# Tuning a minibinder against an Eggerthella DUF2442 protein

A tryptophan set in a helix is the most distinctive residue of this site on the DUF2442 domain-containing protein from Eggerthella. Nearby lie a methionine, several acidic residues and a strand available for backbone pairing.

Target sequence: MRQELLENCLVVGPKPSEPHVVAVSAEDSRHLLLEYETGERKRFDASPWFKGEFFSRLGDAEYFQRVRVIDGGMAVGWPEGQDIGPEDLYDLGVPVQ

Starting minibinder: GYTIKTNTATYTKPDGKRIHEIEFIITIDGEEWYVRFKYDAALVTDEEFERIVEERREEVIRVLEQ

This is the structural model for those sequences.
Amino acid sequence: MRQELLENCLVVGPKPSEPHVVAVSAEDSRHLLLEYETGERKRFDASPWFKGEFFSRLGDAEYFQRVRVIDGGMAVGWPEGQDIGPEDLYDLGVPVQ
Amino acid sequence: GYTIKTNTATYTKPDGKRIHEIEFIITIDGEEWYVRFKYDAALVTDEEFERIVEERREEVIRVLEQ
Repeated sequence: MRQELLENCLVVGPKPSEPHVVAVSAEDSRHLLLEYETGERKRFDASPWFKGEFFSRLGDAEYFQRVRVIDGGMAVGWPEGQDIGPEDLYDLGVPVQ
Repeated sequence: GYTIKTNTATYTKPDGKRIHEIEFIITIDGEEWYVRFKYDAALVTDEEFERIVEERREEVIRVLEQ
């Protein structure tokens, strides 16, 4: 019934199209390991973001390691405000065992 | 009843494009439902986004209370 009332919105029902991230860590200087609330684990290449004055900061391996889950699990981010969003994390992340 | 939790995120695509996103998590009788909206931050300012969040929230409430 409630699903019917939200037909005009992009409703995913009981779970989102992109699950929330519950844990993130830097595997190396350019890859993130992501754990999702579903139990899915993904390896994500962040290096496409390493460009421009603000985001090139991520290319510093010590800084890159300071990634954390932000926005309630929708995104990941770094202390100075760099961020990567839910669709890219989930769709471009490569499943790992 | 129901409850509504609102999450928002503003984040960056690899080409530098920025996105505003709203997520409503609606709990009804112990079940969670998710509603999401996305906007191009080049077309929707931070101030406009704040108004849109409230407008979308009001729209969802109207639907739930019919």

All structures and binding effects described here were calculated, not measured. Each trial was compared with the baseline, the best design up to that point, and mutations always refer to the binder.

## Trial 1: A9->G/Y11->F/F37->R/L64->Y

This variant scored far below the baseline, with no reliable complex predicted. In the binder's first strand, A9 had rested against target D71 and M74, and Y11 against target D83, G85 and P86. Third-strand F37 had met target C9, while helical L64 only grazed the target. A floppier strand or a charge in place of the F37 ring could have hurt, but neither was tested alone.

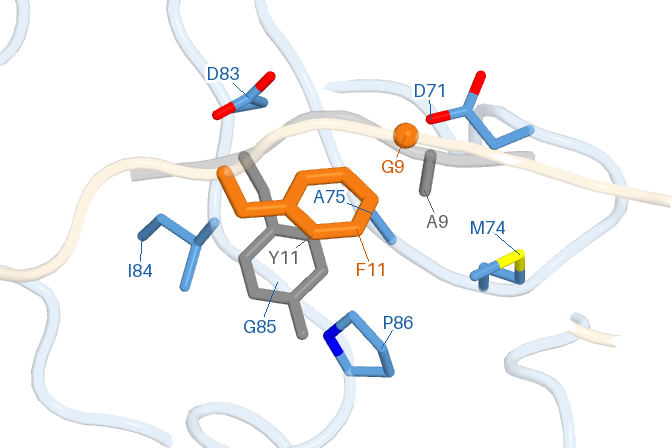
Y11->F and A9->G near target D71, M74, D83 and P86, with old side chains gray, new ones orange and target residues blue. Dashes in these pictures mark polar contacts in a single prediction; the text counts only contacts that most of the models share.

## Trial 2: A9->M/E21->I

Predicted binding was much weaker, and the binder's placement became uncertain. A9 and second-strand E21 had both touched target M74. Isoleucine removed a like charge near target E18, which looks helpful on paper, but two bulky hydrophobic groups may have crowded M74.

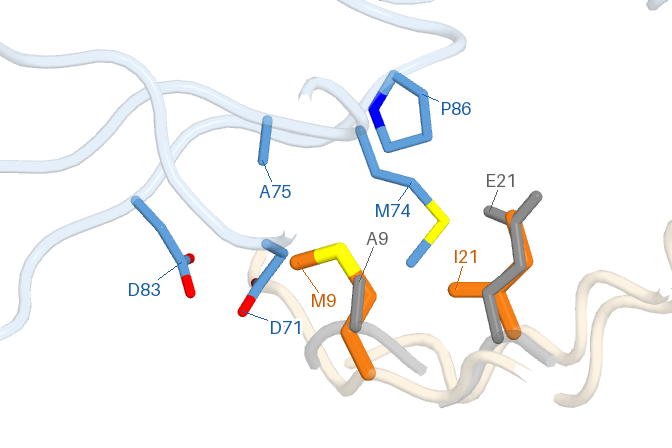
A9->M and E21->I beside target D71, M74 and P86.

## Trial 3: A9->R/R36->M

The pair came out far behind in the prediction, without a trustworthy pose. R36, in the third strand, had formed a salt bridge with target E18 and hydrogen-bonded to its backbone. A methionine side chain can do neither, and an arginine near target D71 evidently did not compensate.

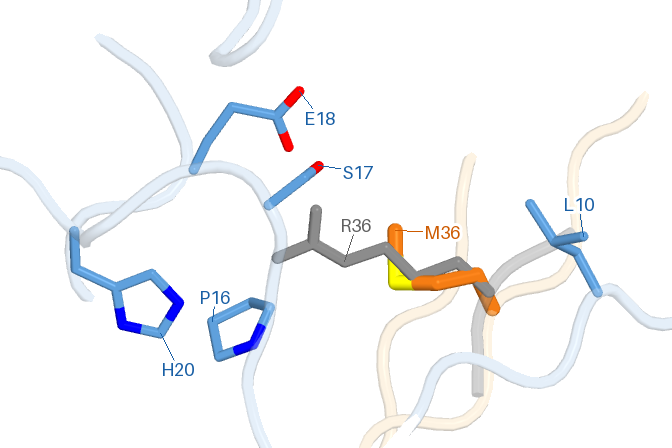
R36->M facing target L10, S17, E18 and H20.

## Trial 4: T12->L/E23->W

This design ranked far lower and could not be placed with confidence. First-strand T12 had lain against target F55 and hydrogen-bonded to target W49 and D83, while second-strand E23 hydrogen-bonded to target H20. Both replacements were bulkier and less polar, probably a poor fit for these spots.

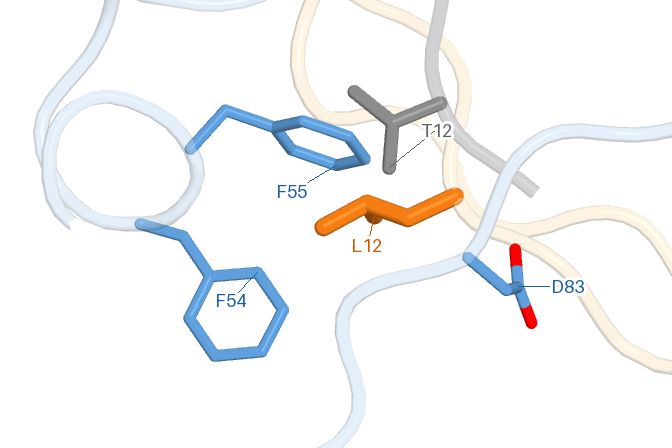
T12->L next to target F54, F55 and D83.

## Trial 5: I19->T/E32->K

The variant scored below the baseline. Second-strand position 19 made no lasting target contact with either residue, and third-strand position 32 still just brushed target G13 and P14. Elsewhere, binder R18 lost its salt bridge to target D83, binder P14 its backbone bond to target K51, and binder K13 its packing against target D88. The effect therefore seemed indirect.

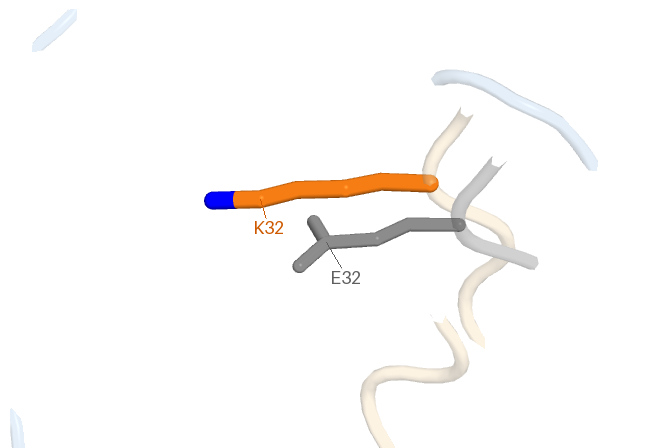
E32->K, with no target residue close enough to draw.

## Trial 6: N7->S/R18->H

Predicted binding weakened sharply, leaving no dependable pose. First-strand N7 had only skimmed target M74, but second-strand R18 had paired with target D83. Histidine is shorter and mostly neutral, so losing that salt bridge is a plausible cause.

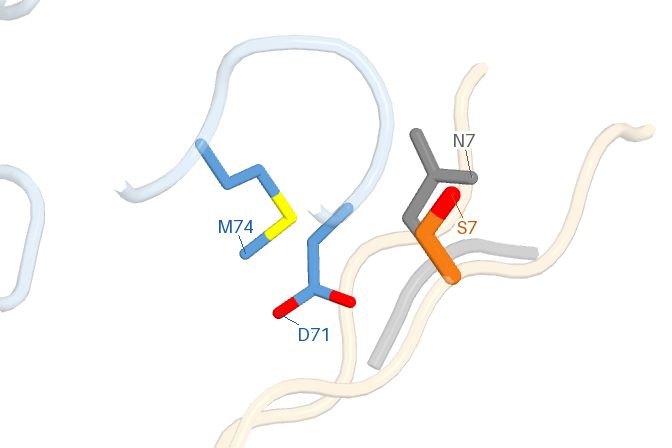
N7->S near target D71 and M74.

## Trial 7: K13->F/E32->M

These mutations ranked far lower, and the prediction settled on no clear complex. Binder K13, in the first strand, had formed a salt bridge with target D88, whereas E32 was peripheral. Phenylalanine offers nothing to balance that acid, which may explain the drop.

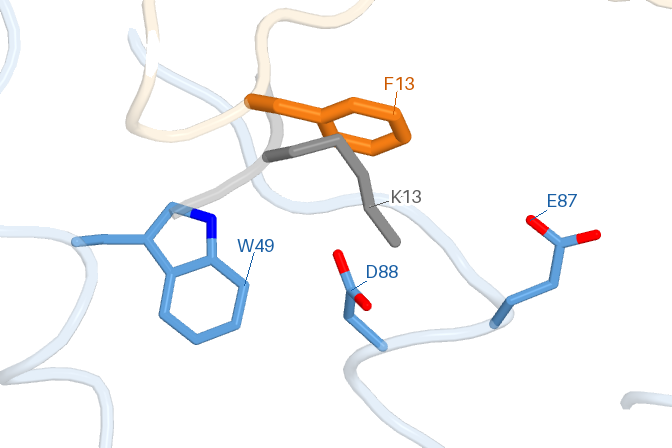
K13->F among target W49, E87 and D88.

## Trial 8: T8->W/A9->N/T10->R/L64->Q

The design fell far behind in the prediction and had no reliable placement. Binder T8 and T10 had lightly touched target D71 on either side of A9, and L64 had grazed target L5. Enlarging three consecutive strand residues may have disturbed the fit or the fold.

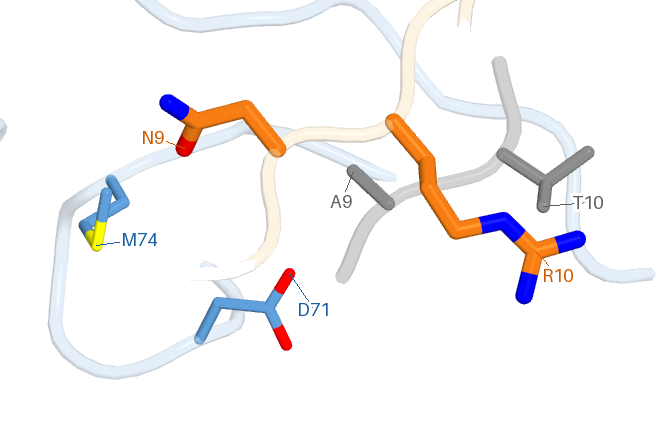
A9->N and T10->R beside target D71 and M74.

## Trial 9: I28->V/E32->P

This pair scored above the baseline and replaced it. Second-strand position 28 stayed out of regular contact, and P32 brushed target G13 and P14 just as glutamate had. Farther away, binder K13 gained a salt bridge to target E87. Proline may have stiffened the local backbone, but the contacts at the mutated sites did not explain the gain.

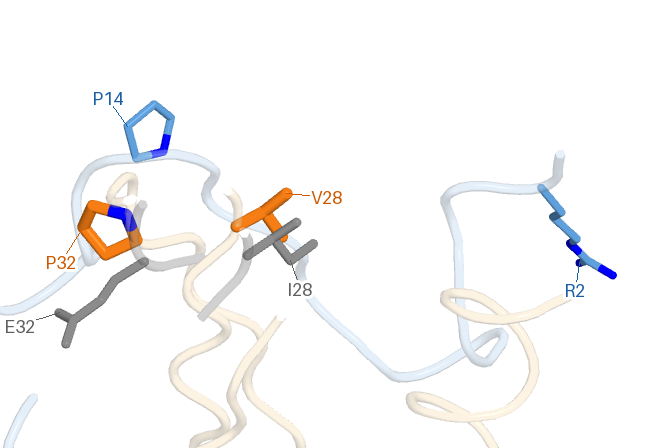
E32->P and I28->V, shown with target R2 and P14.

## Trial 10: T12->D/R18->P/V60->I/Q66->W

Predicted binding was far weaker, with no credible pose. Aspartate at binder position 12 would put a negative charge beside target D83, while proline would remove R18's bridge to that same acid and could distort the strand. Helical V60 and terminal Q66 had been outside the interface, making them less likely causes.

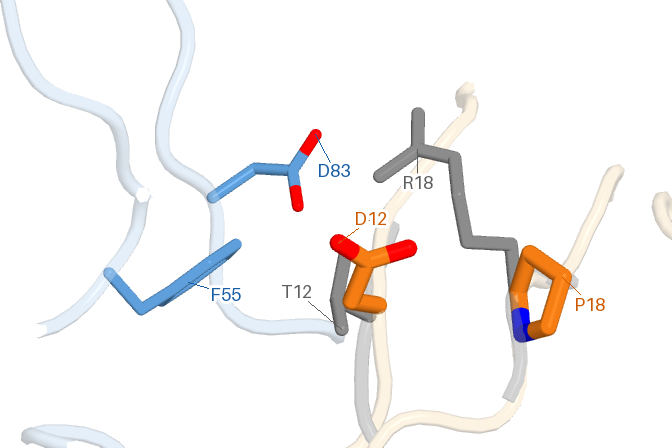
T12->D and R18->P near target F55 and D83, with the variant overlaid on the baseline's pose.

## Trial 11: Y11->G/E23->Y/R36->M/F37->V

The variant ranked far lower, and its binding mode was unresolved. It removed the binder rings lying against target P86 and C9, the glutamate bonded to target H20, and the arginine paired with target E18. With so much changed, no single loss could be blamed.

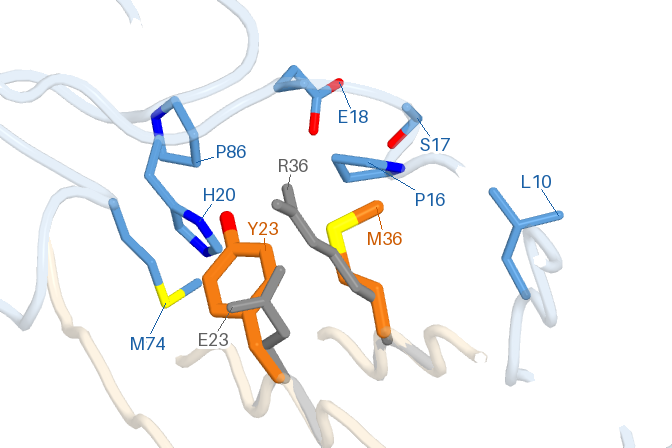
R36->M and E23->Y near target E18, H20 and M74, with the variant superimposed on the baseline's pose.

## Trial 12: E23->G/R36->Q/K38->S/V63->A

This set scored far below the baseline and yielded no convincing complex. Binder R36 and its third-strand neighbor K38 had bridged to target E18 and E87, respectively, which neutral replacements cannot do. Glycine also removed the side chain bonded to target H20, and alanine shortened a helix residue touching target L5.

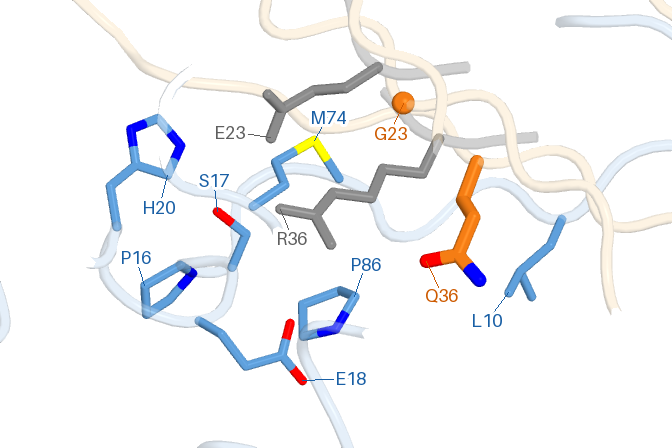
R36->Q and E23->G around target E18, H20 and M74.

## Trial 13: R18->L/E21->Q

The pair came out far behind in the prediction, with its position on the target in doubt. Glutamine removed the like charge near target E18, but leucine could not keep the bridge to target D83. As in trials 6 and 10, losing binder R18 accompanied a large drop.

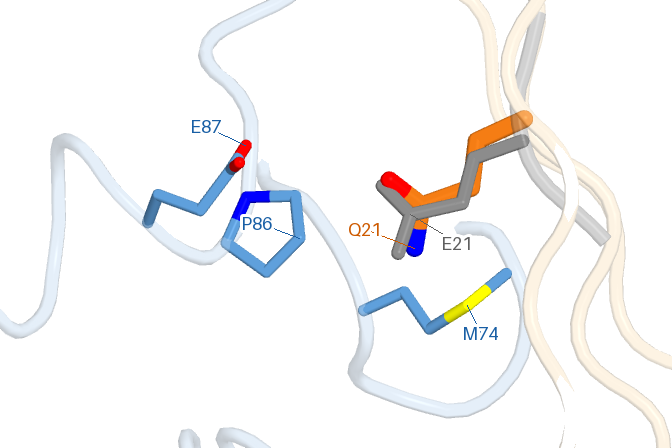
E21->Q near target M74, P86 and E87.

## Trial 14: P14->L/E21->M

Predicted binding was stronger, and this became the baseline. The binder's loop proline had touched target W49, with a backbone bond to target K51. Leucine covered both target P48 and W49, and the backbone bonded to target D88 instead.

M21 kept the contact with target M74, reached target P86 and removed the like charge near target E18. Binder Y11 also gained packing and a hydrogen bond with target E87. Both new side chains plausibly suited their nonpolar neighbors.

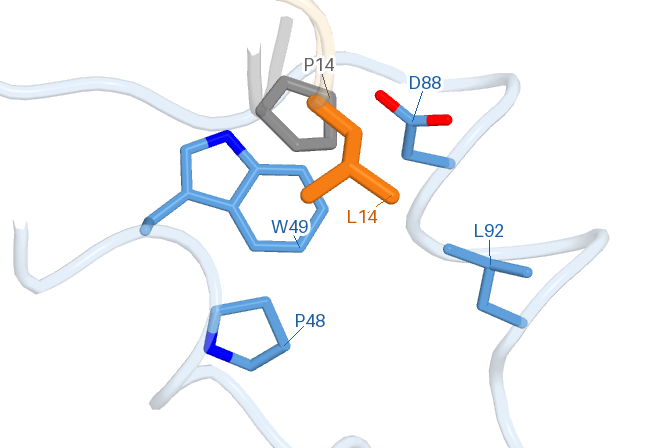
P14->L beside target P48, W49, D88 and L92.

## Trial 15: L14->E/P32->W

This variant ranked lower. Binder E14 still touched target P48 and W49, but its backbone bond switched from target D88 back to K51, perhaps because the two acids repelled. W32 remained peripheral despite its size. Binder R36 lost a hydrogen bond to target S17, although binder V35 and F37 gained contacts with target C9 and N8, respectively.

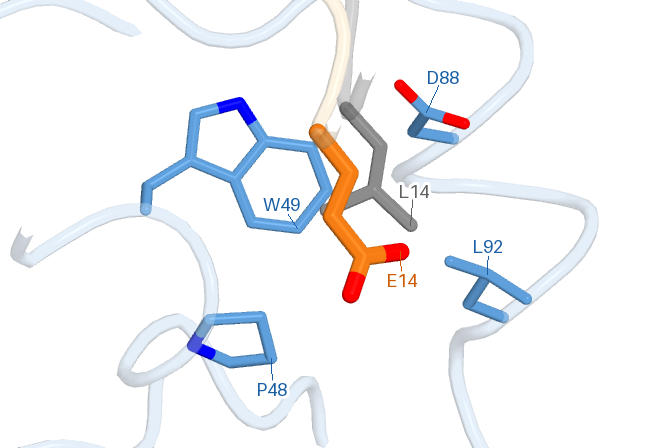
L14->E among target P48, W49, D88 and L92.

## Trial 16: M21->E/P32->E

Restoring both glutamates scored below the baseline. Binder E21 kept target M74 but lost P86, binder Y11 let go of target E87, and binder Y34 lost its backbone pairing with target V12. The drop came despite a new salt bridge from binder E32 to target K15. This supported M21 and P32 together without separating them.

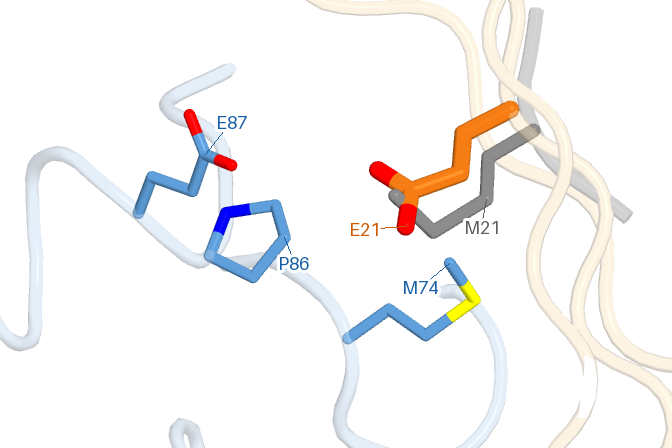
M21->E near target M74, P86 and E87.

## Trial 17: L14->R/I19->A/E59->Q/Q66->N

These mutations came out ahead in the prediction and were kept. Binder R14 retained the contacts with target P48 and W49 and the backbone bond to D88, and also reached target L92. Arginine's long aliphatic stem and positive tip may suit a nonpolar patch bordered by acids. A19, helical Q59 and terminal N66 stayed clear of the target, though indirect effects remained possible.

Binder V35 gained contact with target V12, and binder R36 paired backbones with target V11. Meanwhile, binder K13 lost its bridge to target E87 and its packing against D88, and binder N7 left target M74.

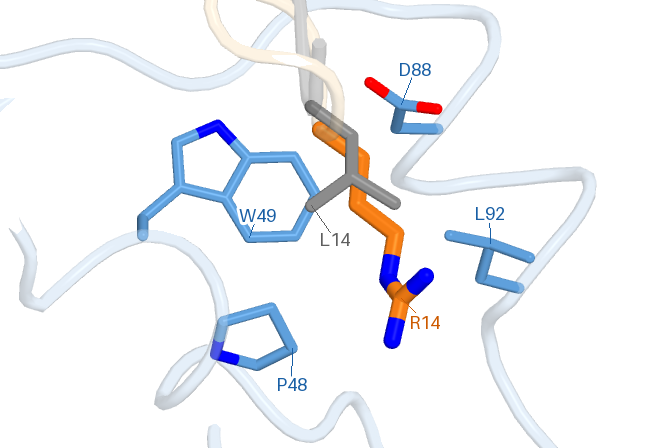
L14->R alongside target P48, W49, D88 and L92.

## What this target wants

The best design came from trial 17. It ranked far higher than the start and had a confidently predicted interface, carrying P14->R/I19->A/E21->M/I28->V/E32->P/E59->Q/Q66->N.

Final sequence: GYTIKTNTATYTKRDGKRAHMIEFIITVDGEPWYVRFKYDAALVTDEEFERIVEERREQVIRVLEN

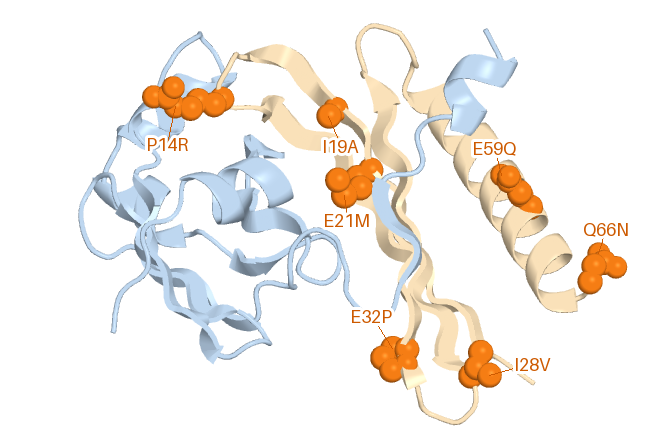
The final complex, with the target pale blue, the binder pale orange and side chains that differ from the start as orange spheres.

Every trial combined mutations, so single-position preferences are inferences. The predictions favor a binder whose third strand pairs, through Y34, R36 and K38, with the target backbone from N8 to G13, while W33, V35 and F37 add nonpolar contact. They favor positive side chains at binder positions 36, 38 and 18, which met target E18, E87 and, in earlier baselines, D83.

Along the first strand, the predictions favor keeping alanine at 9 near target D71, tyrosine at 11 against target P86 and E87, and threonine at 12 by target W49, F55 and D83. Binder position 14 did best with leucine or arginine over target P48 and W49. Around target M74, methionine at 21 was favored, along with glutamate at 23 to bond to target H20. Proline was preferred at peripheral position 32.

In these predictions, the changes to avoid were replacing binder A9 or T12, removing the charge from binder K13, R18 or R36, and placing acids near target D83 or D88.